Researcher: An arginine next to the C-terminus of cytochrome C from Hyphomicrobiales puts a long, charged side chain into a binding site made mostly of loops.

The target is: MRRLGLAVAVFLSAGAAAAQTARRPVQLDACAPCHGYDGIAKDVEVPHLAGQNVVYLLNQLKAFRTGKRPHKEMRYMSRHMTEQEFEALAEYYAALPRS

The starting 94-residue minibinder is: MKELFEIVNLNPTKDGKSYIVNLLTRKKDLEILKKYFKKDEKGYPVLKVGNYIAKSASYQPYDDNVSEIQFEVESKEEAEKIIKEMEEVIKENQ

Predicted complex (target, then binder):
């Protein structure tokens, strides 16, 4: 049994696609109506997320999910998300420019 | 213990060009401050207090009696000056 896998051929074409590592989280479509795909909100009651500290974002998502920070809409949006999904969202928004 | 504001986040943005400030305050004090939240010419929220304008300004509930305020500044010193101006506004409206 030695199918090795020199599955090396895959990297040639996927390599260029993999160089675009700025992944769009699957859940982003649920967040963007309020926070924007660019993390720039126009509603004064909705925070800009672009460029925010990743640990701060992650902690708030966890607090919303558990109800430690009460907020009806954010708890609804976050209550079924995993830690990995929170990490992906926090990393996506934290990497955005604020200009 | 009775600071009018508690700083719960004061960290540089990822690009290092500014700081994002998150403050907790009493809901009743936020109500006094709401008239200082304006929009810039592009419709984005800003906080204009004293001689300072902070970009990317927002507020939202934090718990039953506490609100959170977020804004963006170019330095920690600017954050402190804006906080001081807001404290003066609150004190003058009591």

How do they meet?

Modeller: Structures and outcomes here are computed, with each substitution's effect inferred from a predicted interface rather than measured. The binder's strands lie against the target's I40 to N53 stretch and also reach its helical Y56, its R69 and that arginine, R98. Each design modifies the best so far, the template.

Researcher: What does I20W do? The binder's I20, on strand 2, rests against target Q52 and R98.

Modeller: It is predicted to diminish binding. Tryptophan keeps target Q52 but trades R98 for H48, and the binder's polar contacts with R98 rearrange. The ring may be too bulky here.

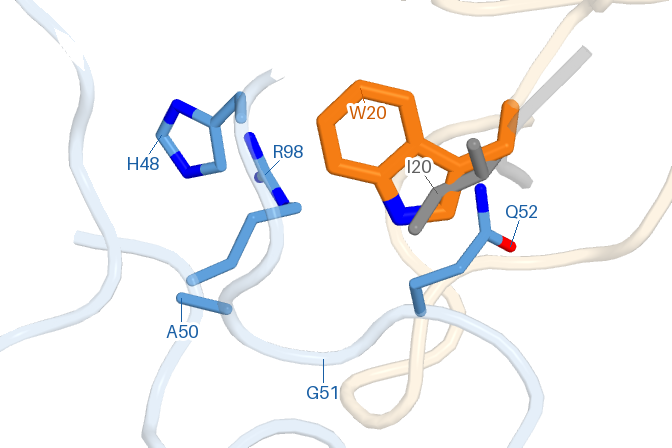
I20W beside target H48, Q52 and R98, with the old side chain gray, the new one orange and target residues blue. Throughout, dashed lines are the polar contacts of just the one model drawn; the description keeps to bonds found in a majority of the models.

Researcher: And N9V+N11S+R26P? On strand 1, binder N9 hydrogen-bonds to target Q52 and touches Y56, while binder N11 meets target N53. R26, on strand 2, has no stable contact.

Modeller: This design is superior by the score and becomes the template. V9 lies against target Q52 and Y56, S11 only grazes the target, and P26 stays clear. Binder S56 and P61 gain hydrogen bonds to target H48 and R69, respectively. Valine plausibly suits the tyrosine ring, but no substitution can be credited separately.

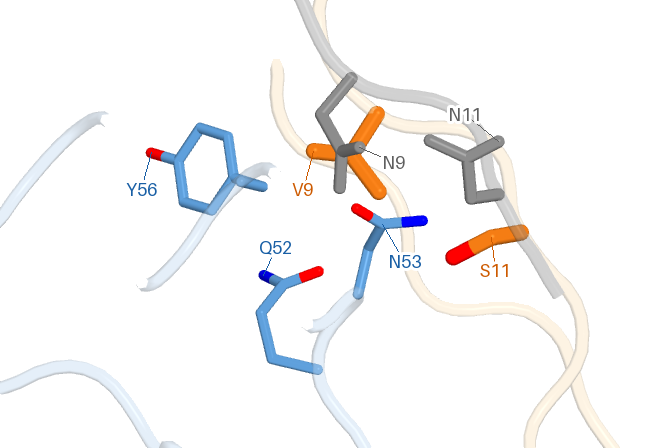
N9V and N11S near target Q52, N53 and Y56.

Researcher: What about T13D, at a binder loop position that just brushes target R98?

Modeller: It is predicted to boost binding greatly and is carried forward. D13 settles against R98, which gains hydrogen bonds with binder S11 and S18 while losing those with S56 and Q70. The negative charge probably helps position the arginine, though no salt bridge to D13 is evident.

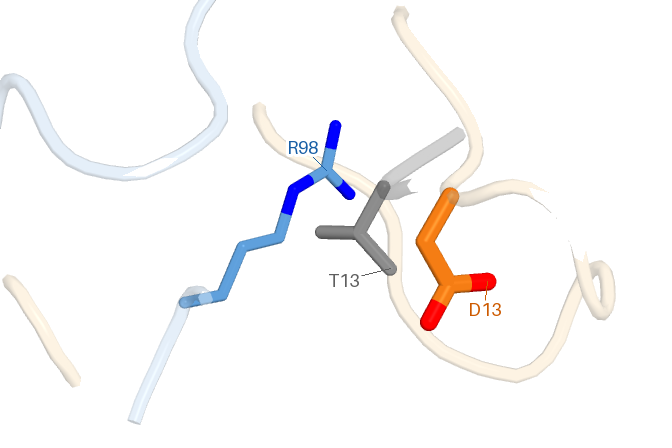
T13D beside target R98.

Researcher: Take S18E+V49I+Q60M. In the binder, loop residue S18 hydrogen-bonds to target R98, V49 on strand 4 lies off the interface, and Q60 on strand 6 touches target P47.

Modeller: The calculation strongly disfavors it. E18 lets go of R98, I49 remains uninvolved, and M60 still meets P47. Losing the serine's bonds is a possible cause, and an acid near an arginine does not guarantee pairing.

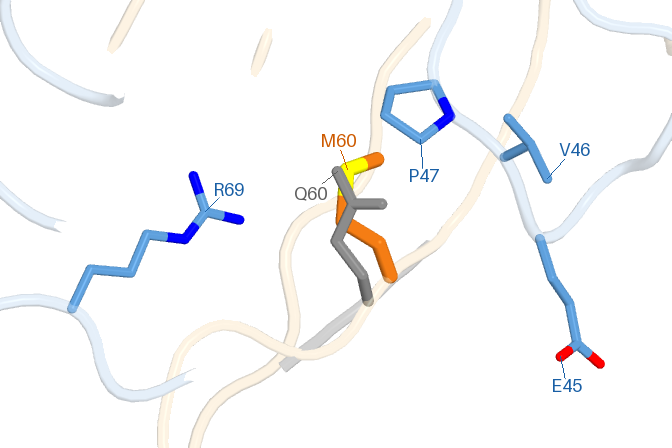
Q60M near target E45, P47 and R69.

Researcher: And Q60M alone, changing only that neighbour of target P47?

Modeller: It is expected to hurt, though less than the triple substitution. Methionine retains P47, yet binder S18 loses its bonds to target R98. The local contacts don't explain that distant change.

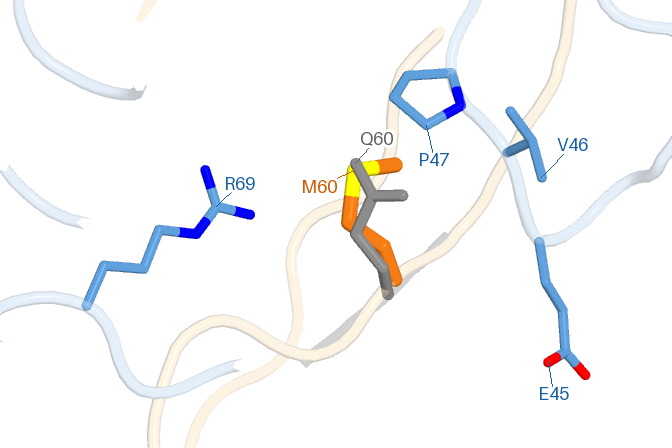
Q60M with target V46, P47 and R69.

Researcher: What happens with S56G? This binder loop serine sits against target H48 and hydrogen-bonds to it.

Modeller: The design is far inferior by the score. Glycine scarcely reaches H48, and binder S11 and S18 lose their bonds to target R98, although binder E72 gains a salt bridge there. Removing the hydroxyl and loosening the loop may both contribute.

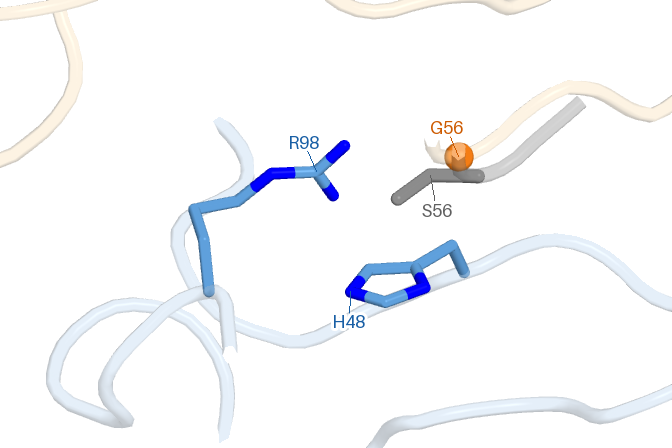
S56G near target H48 and R98.

Researcher: Consider Q60M+V66Y+Q70R. Binder Q60 meets target P47. On strand 7, V66 has no lasting contact, while Q70 touches target H48 and hydrogen-bonds to its backbone.

Modeller: The combination is disfavored by the calculation. M60 now reaches target F64, R69 and H71 as well as P47, and Y66 stays unengaged. R70 touches H48 without the hydrogen bond, a loss that may outweigh the extra packing.

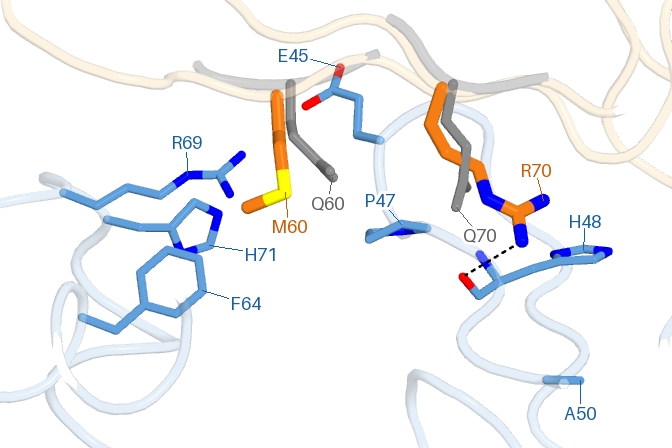
Q60M and Q70R among target P47, H48, F64, R69 and H71.

Researcher: How about P12R+Y59H+Q60M? Binder P12, on strand 1, skims target R98. Y59, on strand 6, pairs backbones with target V44, lies against V44 and E45, and hydrogen-bonds to E45. Binder Q60 touches P47.

Modeller: This is predicted to diminish binding sharply. H59 keeps the backbone pairing but loses the V44 packing and E45 bond. R12 only brushes target G51, M60 keeps P47, and binder S11 and S18 lose their R98 bonds. Histidine may be too short to replace tyrosine, though its effect isn't isolated.

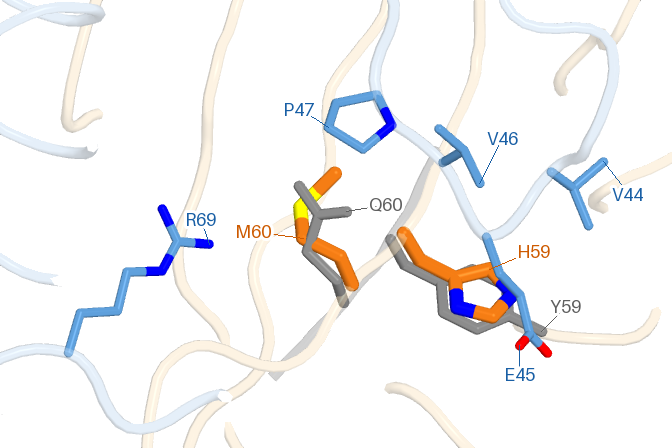
Y59H and Q60M beside target V44, E45 and P47.

Researcher: And S67A, on binder strand 7, where serine has no regular target partner?

Modeller: The score is essentially unchanged, and the template stays. Alanine has no partner either, which probably explains the indifference.

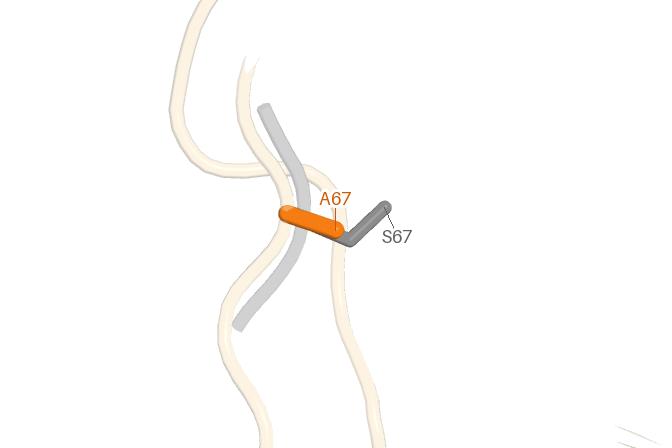
S67A, with no target residue close enough to draw.

Researcher: What of Q70L, replacing the binder glutamine that bonds to target H48's backbone?

Modeller: Leucine is expected to hurt. It fits against target P47 and H48, but its side chain cannot hydrogen-bond, and nonpolar contact apparently doesn't compensate.

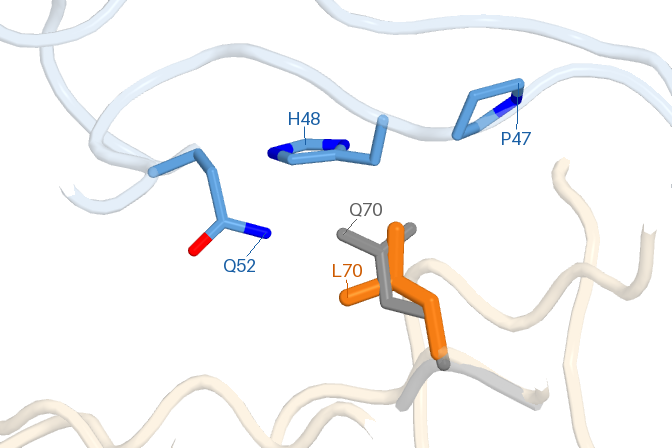
Q70L near target P47, H48 and Q52.

Researcher: And Q70R by itself, at the same contact with target H48?

Modeller: It is inferior to the template by the score. Arginine stays against H48 without the backbone bond, and new contacts elsewhere don't rescue it. It can donate hydrogen bonds, so its length or geometry is the likelier problem.

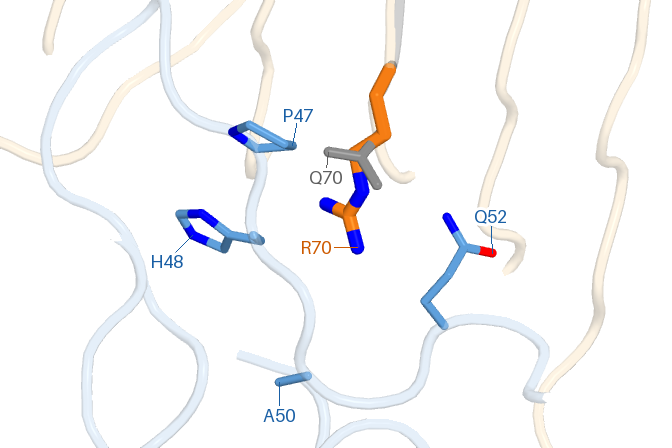
Q70R beside target P47, H48 and Q52.

Researcher: Take S18Y+S58F+Q60Y. Binder S18 bonds to target R98, while S58 and Q60, on strand 6, touch target V44 and P47.

Modeller: It is heavily disfavored by the calculation. No reliable binding arrangement emerges, so the new contacts are unknown. Three added aromatic rings may simply overcrowd the interface.

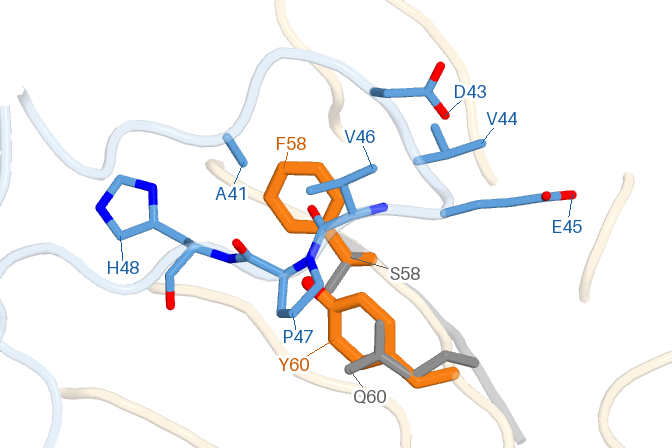
S58F and Q60Y, laid onto the template's pose, near target V44, P47 and H48.

Researcher: What about F37I+P45R+S58F? These binder residues, on strands 3, 4 and 6, all touch target V44, and P45 also covers target A41 through D43.

Modeller: Together they are expected to hurt badly. The binder shifts, I37 loses steady contact, and R45 and F58 merely graze target H48. Binder S11, D13 and S18 also lose contacts with R98. Disrupting the fit around V44 probably displaces the binder.

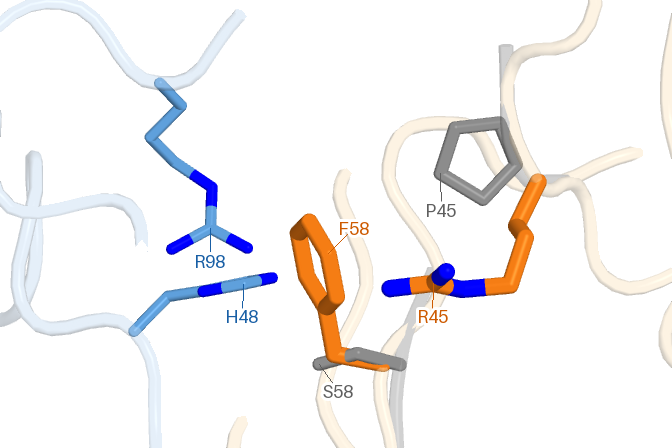
P45R and S58F near target H48 and R98, with the old binder laid onto the new pose.

Researcher: And Y19F+I20M+S56E? On strand 2, binder Y19 hardly reaches target R98, and I20 meets Q52 and R98. Binder S56 bonds to target H48.

Modeller: By the score, this design is markedly inferior. F19 remains peripheral and M20 adds H48, while E56 touches H48 without hydrogen-bonding. Binder N22 also loses its bond to target Y56. As with glycine, the missing H48 bond may matter, but the causes can't be separated.

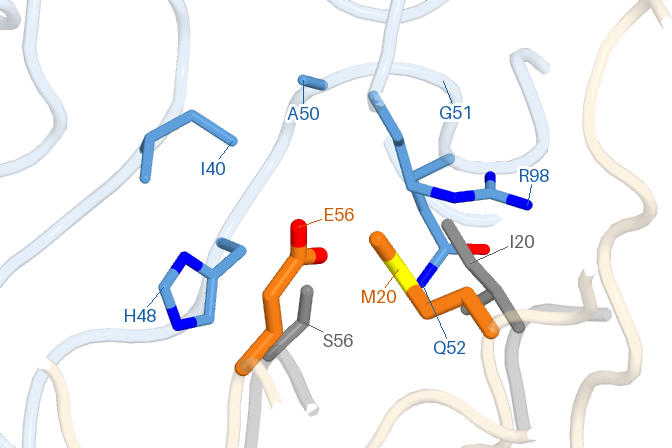
I20M and S56E among target H48, Q52 and R98.

Researcher: What does S58F do alone, where the binder's serine rests on target V44?

Modeller: It is predicted to diminish binding substantially. Phenylalanine spreads across target V44, V46 and P47, but binder Q70 loses its H48 packing, and target R69 bonds to binder Q60 in place of P61's backbone. The ring may wedge its neighbours out of position.

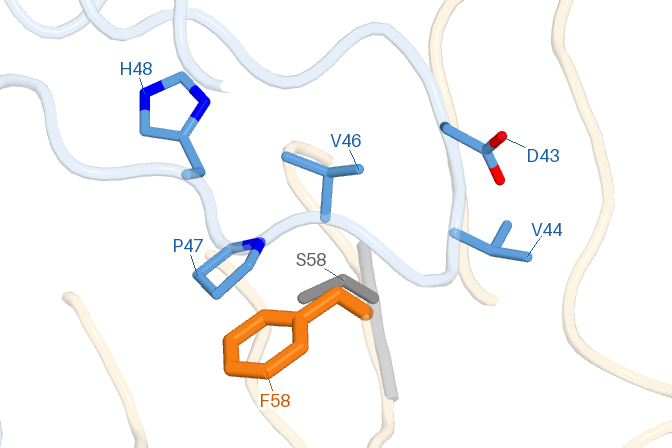
S58F beside target V44, V46 and P47.

Researcher: And Q70M, at the binder glutamine bonded to target H48's backbone?

Modeller: The calculation disfavors it. Methionine touches H48 but lacks that bond, and binder S56 loses its own bond to H48. Leucine, arginine and methionine all forfeit the backbone bond, suggesting that glutamine's amide is what counts.

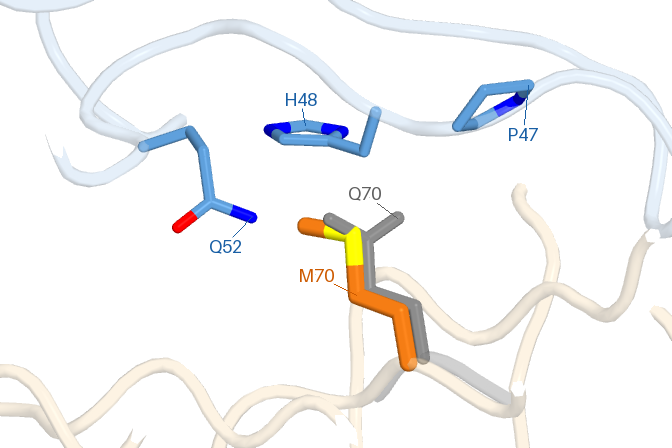
Q70M near target P47, H48 and Q52.

Researcher: Which design is best overall?

Modeller: The one carrying N9V+N11S+T13D+R26P, which is far superior to the start by the score and has a confidently predicted interface.

Its sequence is: MKELFEIVVLSPDKDGKSYIVNLLTPKKDLEILKKYFKKDEKGYPVLKVGNYIAKSASYQPYDDNVSEIQFEVESKEEAEKIIKEMEEVIKENQ

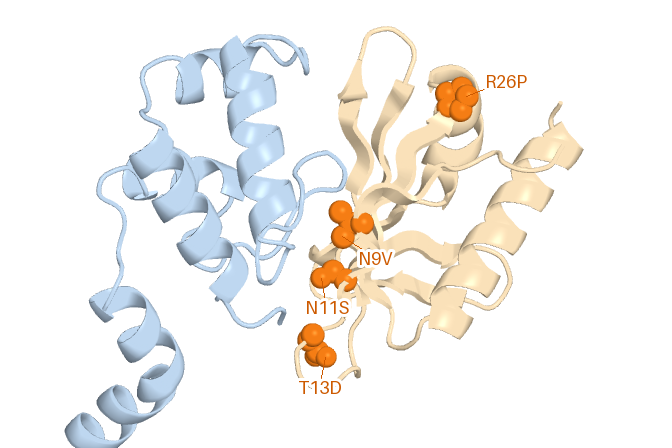
The whole final complex, with the target pale blue, the binder pale orange and side chains that differ from the start as orange spheres.

Researcher: So what does this target want from a binder?

Modeller: The predictions favor surrounding target R98 with an aspartate at binder position 13, the clearest single gain, and hydrogen bonds from binder S11 and S18. At target H48 they favor neutral hydrogen-bonding side chains, serine at binder position 56 and glutamine at 70.

Around target V44, the favored design keeps nonpolar F37 and P45, a small serine at 58, and Y59 with its backbone pairing. Binder V9 and I20 supply aliphatic packing in the target's Q52 and Y56 region, binder N22 hydrogen-bonds to both, and binder E68 pairs with target R69, though most of these roles are not tested singly.

The predictions argue against large rings at binder positions 20 and 58, glycine at 56, methionine at 60, and giving up a well-placed hydrogen bond for more packing.